Interviewer: The target is UPF0102 protein ENN08_02045 from Bacteroidota, possibly one domain of it: MAEHNELGKSGEQIAIEHLTNKGYKILETNWRAGRFEIDIIAQVNKQIIVAEVKTRTSNYLMEPEAAVTKDKRRMLIKAADIYVQRHNIDLEVRFDIISIVISKEEFRINHIEDAFYPMM

The starting nanobody, numbered sequentially along its chain, is: QVQLVESGGGVVQTGDSLMLSCTVSGHSLSTFIAGWFRQTPRKQREFVAAILPSGKVPIYGNSVKGRFTVSRDNAKNMVYLRMNSLKPEDTAVYFCAVTSNSESVGPNPELYDYWGQGTQVTVSS

Here is the predicted structure of the unmutated complex.
């Protein structure tokens, strides 16, 4: 799911460009295996990055960054384990949340690295 | 049949490092989610860390993130917890636990099927 800004970019496209600009190598987008689904899988600094993209329209105020539900986190953790096994990857996984707020004139990115460990 | 034995506990000073080991016997470790829990003097059981079967997806409790590292060696049927920058608050009995439930991942002790007897870690000031 994606919201578009004036330039026609979706939240996922914005996240991919953000990661690429920060030197991440994009490995997968919308990766699926049965019931498991991962928005973005990337690599940086000898780590596999599993990123969940949360896109919102403007003006949901000063609320904390939208939390990924406990069930979603559990799914992503298991999906990441399956992915690294299937691809014989010898790198540890880090889970990130990329929160994007889109308005008519701009977008804001909040990239939260290593986001999942407190939220099991 | 499945037995877990922790080792490596002891008395250390604030700021020291210590490594705990957990030997799993009676079953291959390779399909288990493995975890570490601790019971403090207040008798609350606290999640410390877990590691998924690949050995590449570790999960940490808030109080230990950045200081502790969980790992596993499936060939040796061993689970490890390296504890750095130890504090008096880390004083506890540390338990190793495993579960074969591949559909569940979480810090809840009730998700874990097999438990060790625990090893004492005491951090003096």

Designer: Every structure and outcome here is computed, and no binder has been made or measured.

Interviewer: The first candidate is K56A/V105M. What do the original residues do?

Designer: In CDR2, K56 lies against the target's V84, D90 and L91, forms a salt bridge with D90 and pairs backbones with V93. In CDR3, V105 makes a backbone hydrogen bond to the target's R74. The candidate ranks far lower, with no reliable docking predicted. Alanine may leave too little side chain at 56, but methionine could also be responsible.

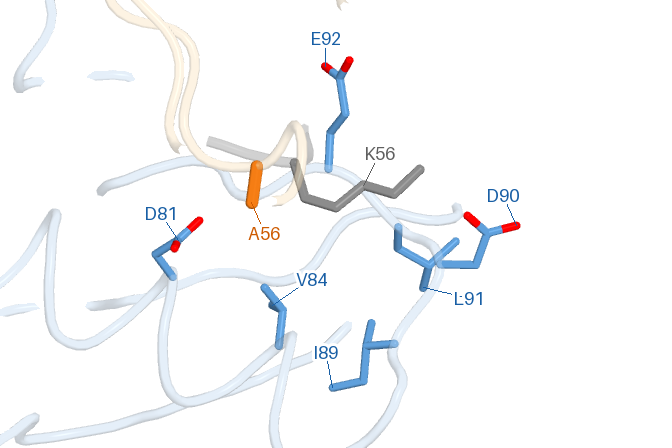
K56A, overlaid on the earlier pose near target V84, D90 and L91, with the old side chain gray, the new orange and target residues blue. These views use one predicted model apiece and draw its polar contacts as dashes; the text goes by what most predictions agree on, which may be fewer bonds.

Interviewer: What about I59L, in CDR2?

Designer: I59 touches the target's I77 and M120. Predicted affinity rises, and this becomes the parent, the design to beat. Leucine keeps the same partners, while the binder's framework N62 loses target P118. Different branching may suit this hydrophobic patch, though the contacts don't explain the gain.

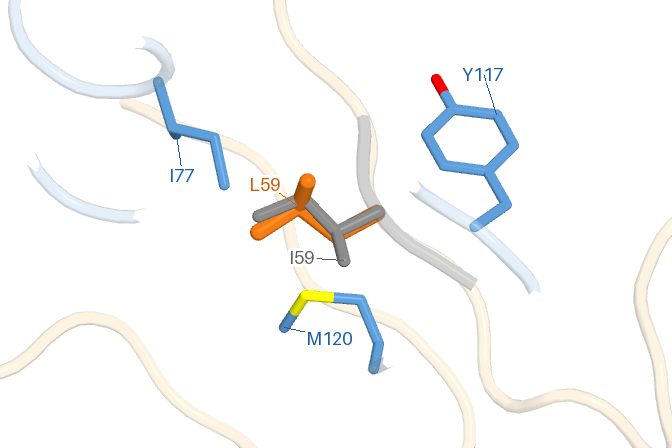
I59L with target I77, Y117 and M120.

Interviewer: And G55L/P107L?

Designer: G55 in CDR2 only grazes the target's E92, and P107 in CDR3 rests on its M120. The pair is expected to hurt, so the parent stays. The binder docks differently: L55 meets target A80, D81, V84 and V93, while L107 just brushes R74. Added bulk may displace the loops, so new contacts need not mean improvement.

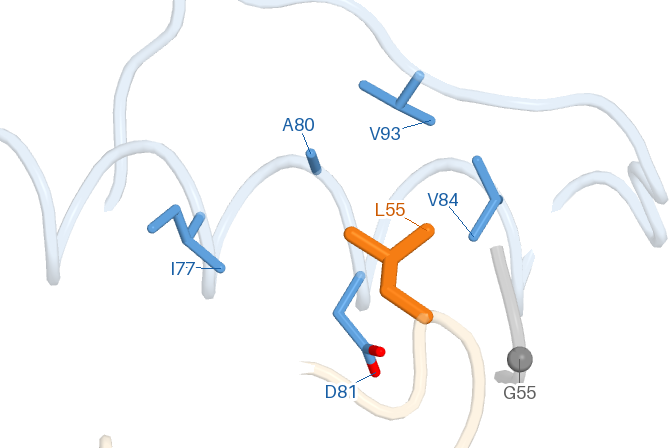
G55L with target A80, D81, V84 and V93.

Interviewer: How does V105I/N108D, both in CDR3, fare?

Designer: In this parent, V105 touches the target's K78 and bonds to R74 through the backbone; N108 has no stable partner. The calculation favors the pair, and both carry forward. I105 keeps those contacts and adds target I77 and M120, while D108 stays unengaged. The larger hydrophobic group plausibly fills space, but neither substitution is isolated.

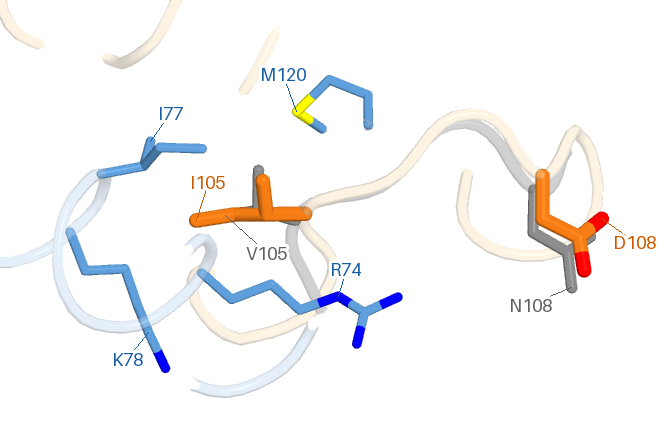
V105I/N108D with target R74, I77, K78 and M120.

Interviewer: Then I105T?

Designer: I105 has the contacts just described. The ranking hardly moves, and the parent stays. Threonine touches the target's R74, I77 and K78 but loses M120 and the hydrogen bond. The binder's S102 and S104 gain backbone bonds to target K78, while its E103 loses a salt bridge to R35. These trades may cancel.

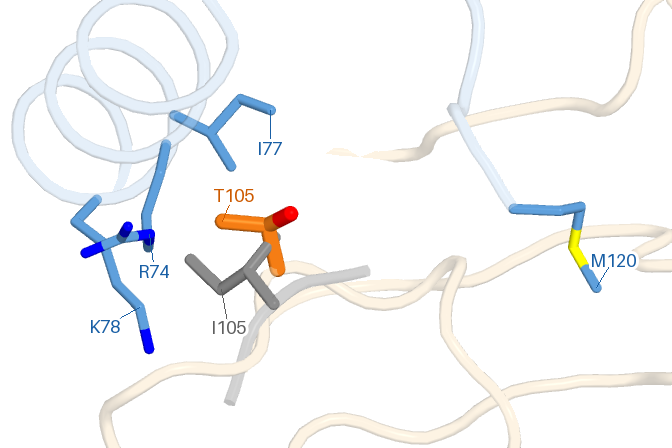
I105T with target R74, I77, K78 and M120.

Interviewer: What happens with P58V/L111D?

Designer: P58 in CDR2 leans on the target's E92; L111 in CDR3 has no lasting contact. Predicted affinity is about level, so neither is kept. V58 makes a backbone hydrogen bond to target Y117, and D111 remains free. Elsewhere, the binder's K56 picks up E92, S102 bonds to K78, and I105 swaps its bond to R74 for simple contact, apparently without net benefit.

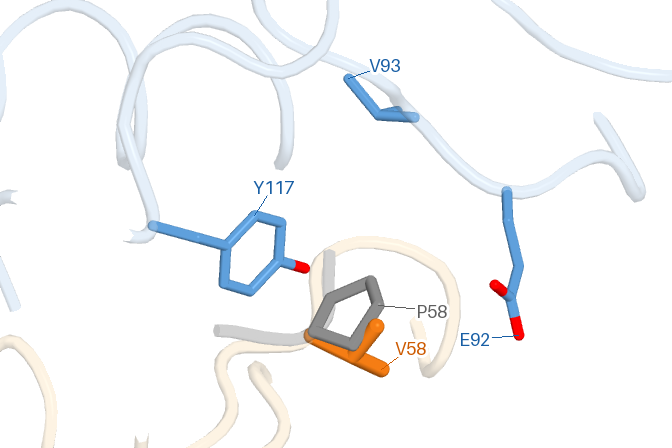
P58V with target E92, V93 and Y117.

Interviewer: Next is P53D/L59W, both in CDR2.

Designer: P53 skims the target's D81, and L59 sits against I77 and M120. The calculation strongly disfavors this candidate and finds no dependable pose. Aspartate could repel D81, or tryptophan could overcrowd leucine's site. The parent stands.

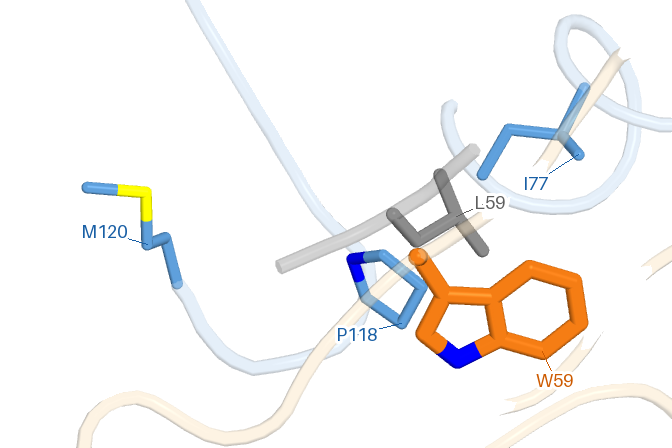
L59W with target I77, P118 and M120.

Interviewer: And K56M/P107V?

Designer: K56 has its salt bridge to the target's D90, and P107 contacts M120. This candidate ranks higher and becomes the parent. M56 gives up the salt bridge but keeps target V84, D90, L91 and the backbone pairing with V93, adding E92. V107 still meets M120. The binder's S102 and S104 gain backbone bonds to K78, while E103 loses R35 and I105 touches R74 without its hydrogen bond. I infer that a long, greasy chain matters more than charge at 56, though valine may share the credit.

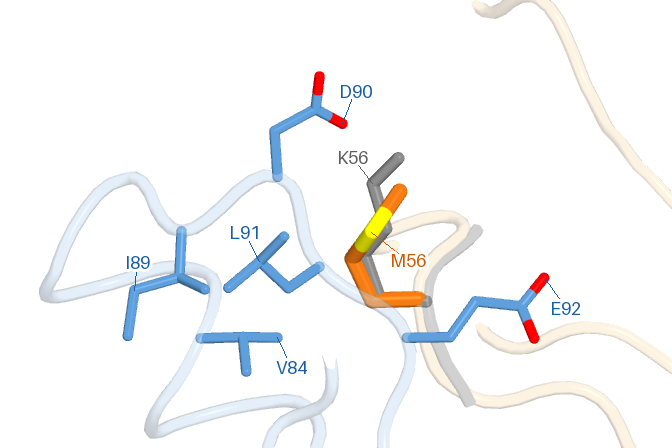
K56M with target V84, D90, L91 and E92.

Interviewer: What does S104Y do in CDR3?

Designer: S104 makes a backbone hydrogen bond to the target's K78. Predicted affinity falls sharply, and the parent stays. Tyrosine scarcely reaches K78, although the binder's N62 gains target Y117 and V107 gains M119. The ring may be too bulky for the loop shape that bond requires.

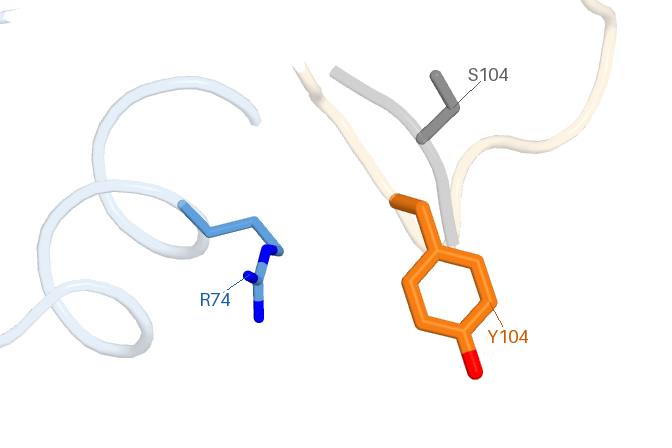
S104Y with target R74.

Interviewer: How about L59Y/V107I?

Designer: L59 now touches the target's I77, and V107 its M120. The pair is expected to hurt badly and is dropped. Y59 contacts M120 instead of I77, I107 almost loses M120, and the binder's V57 lets go of target A80. Larger groups may compete around M120. Both candidates with an aromatic at 59 rank far lower, but each carries another substitution.

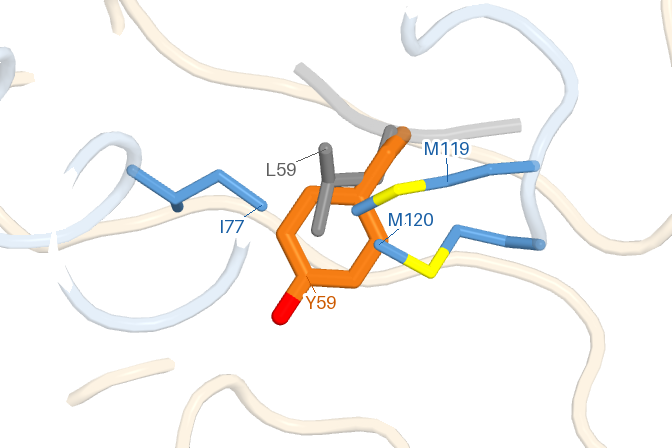
L59Y with target I77, M119 and M120.

Interviewer: And D108E alone?

Designer: D108 has no regular target partner. The calculation is essentially indifferent, so aspartate stays. The longer glutamate does form a salt bridge with the target's R74, but the cost of shedding water and fixing flexible side chains may offset it.

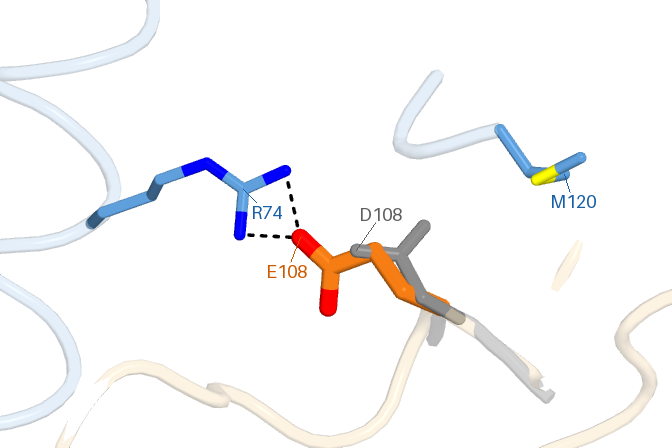
D108E with target R74 and M120.

Interviewer: What comes of V57A/D108N?

Designer: V57 in CDR2 nestles among the target's A80, D81, V93 and F95, while D108 is unengaged. The candidate ranks far below the parent, with no trustworthy placement. Earlier designs dock with N108, so I suspect alanine, which would underfill this mostly hydrophobic pocket.

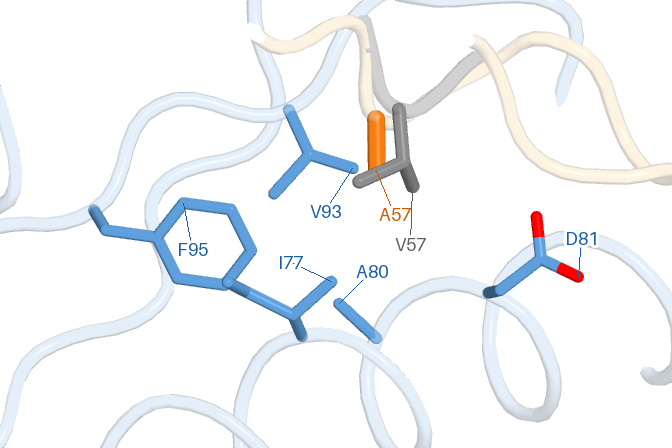
V57A, overlaid on the earlier pose, with target A80, D81, V93 and F95.

Interviewer: And V57N by itself?

Designer: It replaces that same pocket-filling valine. Predicted affinity drops steeply, again without a credible pose, and valine stays. Asparagine is similar in size but polar, and probably finds little to hydrogen-bond with among those side chains. Taken with the alanine candidate, this suggests the pocket needs both volume and hydrophobicity.

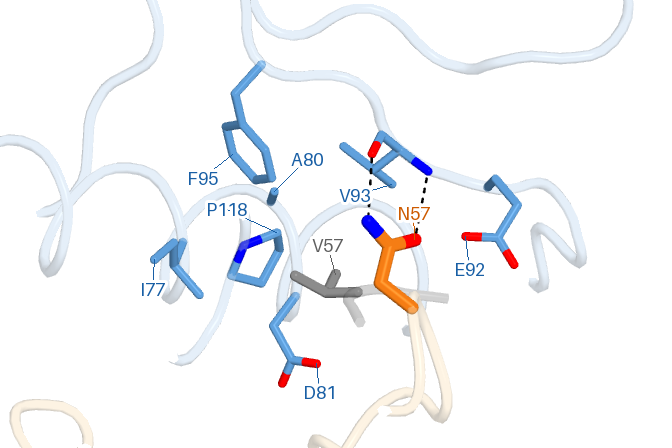
V57N with target A80, D81, V93 and F95.

Interviewer: What about P58T/I105A?

Designer: P58 contacts the target's E92, and I105 lies along R74, I77 and K78. The pair is heavily disfavored and is not kept. The binder adopts another pose, with T58 disengaged and A105 touching and pairing backbones with the target's F107. Since threonine is tolerated at 105, alanine may simply be too small, though the change at 58 could contribute.

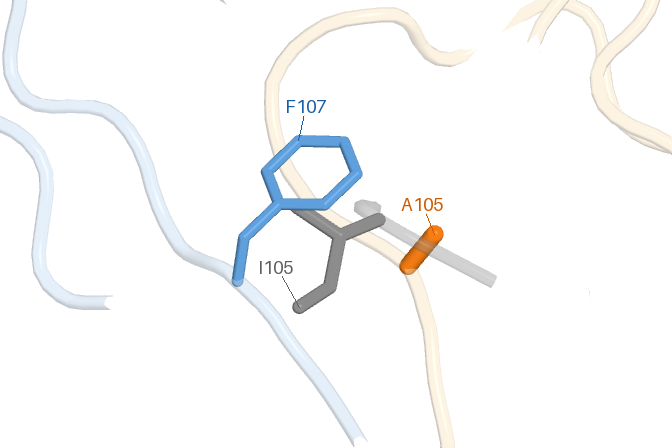
I105A near target F107, with the old binder overlaid on the new pose.

Interviewer: And S54A/S102P?

Designer: S54 in CDR2 hydrogen-bonds to the target's D81 through side chain and backbone, and touches Q85. S102 in CDR3 makes a backbone bond to target K78. This candidate ranks much lower. Both backbone bonds survive and the binder's V107 gains target P118, but A54 loses the side-chain bond and Q85. The missing hydroxyl is a likely cost, although proline may also strain CDR3.

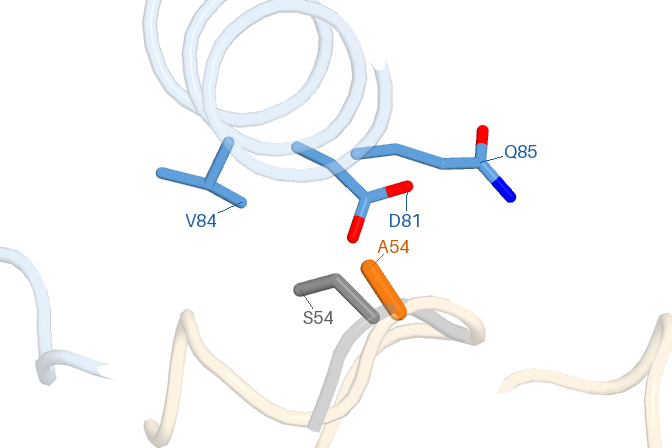
S54A with target D81, V84 and Q85.

Interviewer: Which design comes out best overall?

Designer: The one carrying K56M/I59L/V105I/P107V/N108D, which ranks far above the start and has a confidently predicted interface: QVQLVESGGGVVQTGDSLMLSCTVSGHSLSTFIAGWFRQTPRKQREFVAAILPSGMVPLYGNSVKGRFTVSRDNAKNMVYLRMNSLKPEDTAVYFCAVTSNSESIGVDPELYDYWGQGTQVTVSS

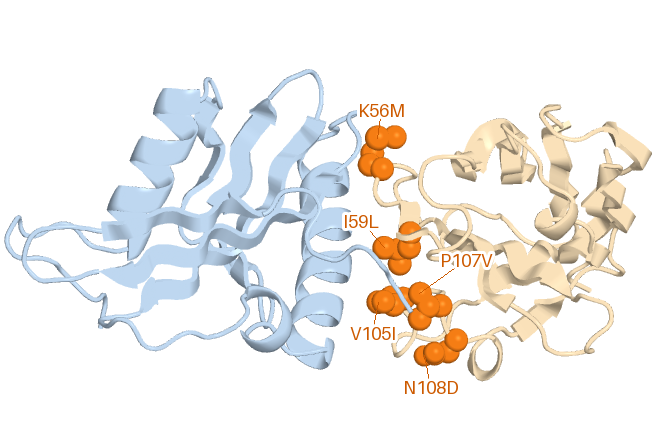
The final complex, with the target pale blue, the binder pale orange and side chains that differ from the start as orange spheres.

Interviewer: So what does this target want from a binder?

Designer: The predictions favor a CDR2 fitted against the target's helix and neighboring strand. Binder V57 fills the pocket by target A80, V93 and F95, and M56 lays a long hydrophobic chain across V84 and L91 while pairing backbones with V93. L52 and L59 cover target I77, and S54 offers a hydroxyl to D81.

In CDR3, they favor a small residue at 104, with S102 and S104 making backbone bonds to target K78. Isoleucine or threonine suits 105, beside R74 and I77, and valine suits 107, against M120. The framework adds N62 on target P118 and K65 on D114 and Y117.

Avoid a polar residue at 57 and a bulky ring at 104. Paired substitutions also argue, less firmly, against aromatics at 59, alanine at 54, 56, 57 or 105, and extra bulk at 55 or 107. The predictions favor close fit over added salt bridges.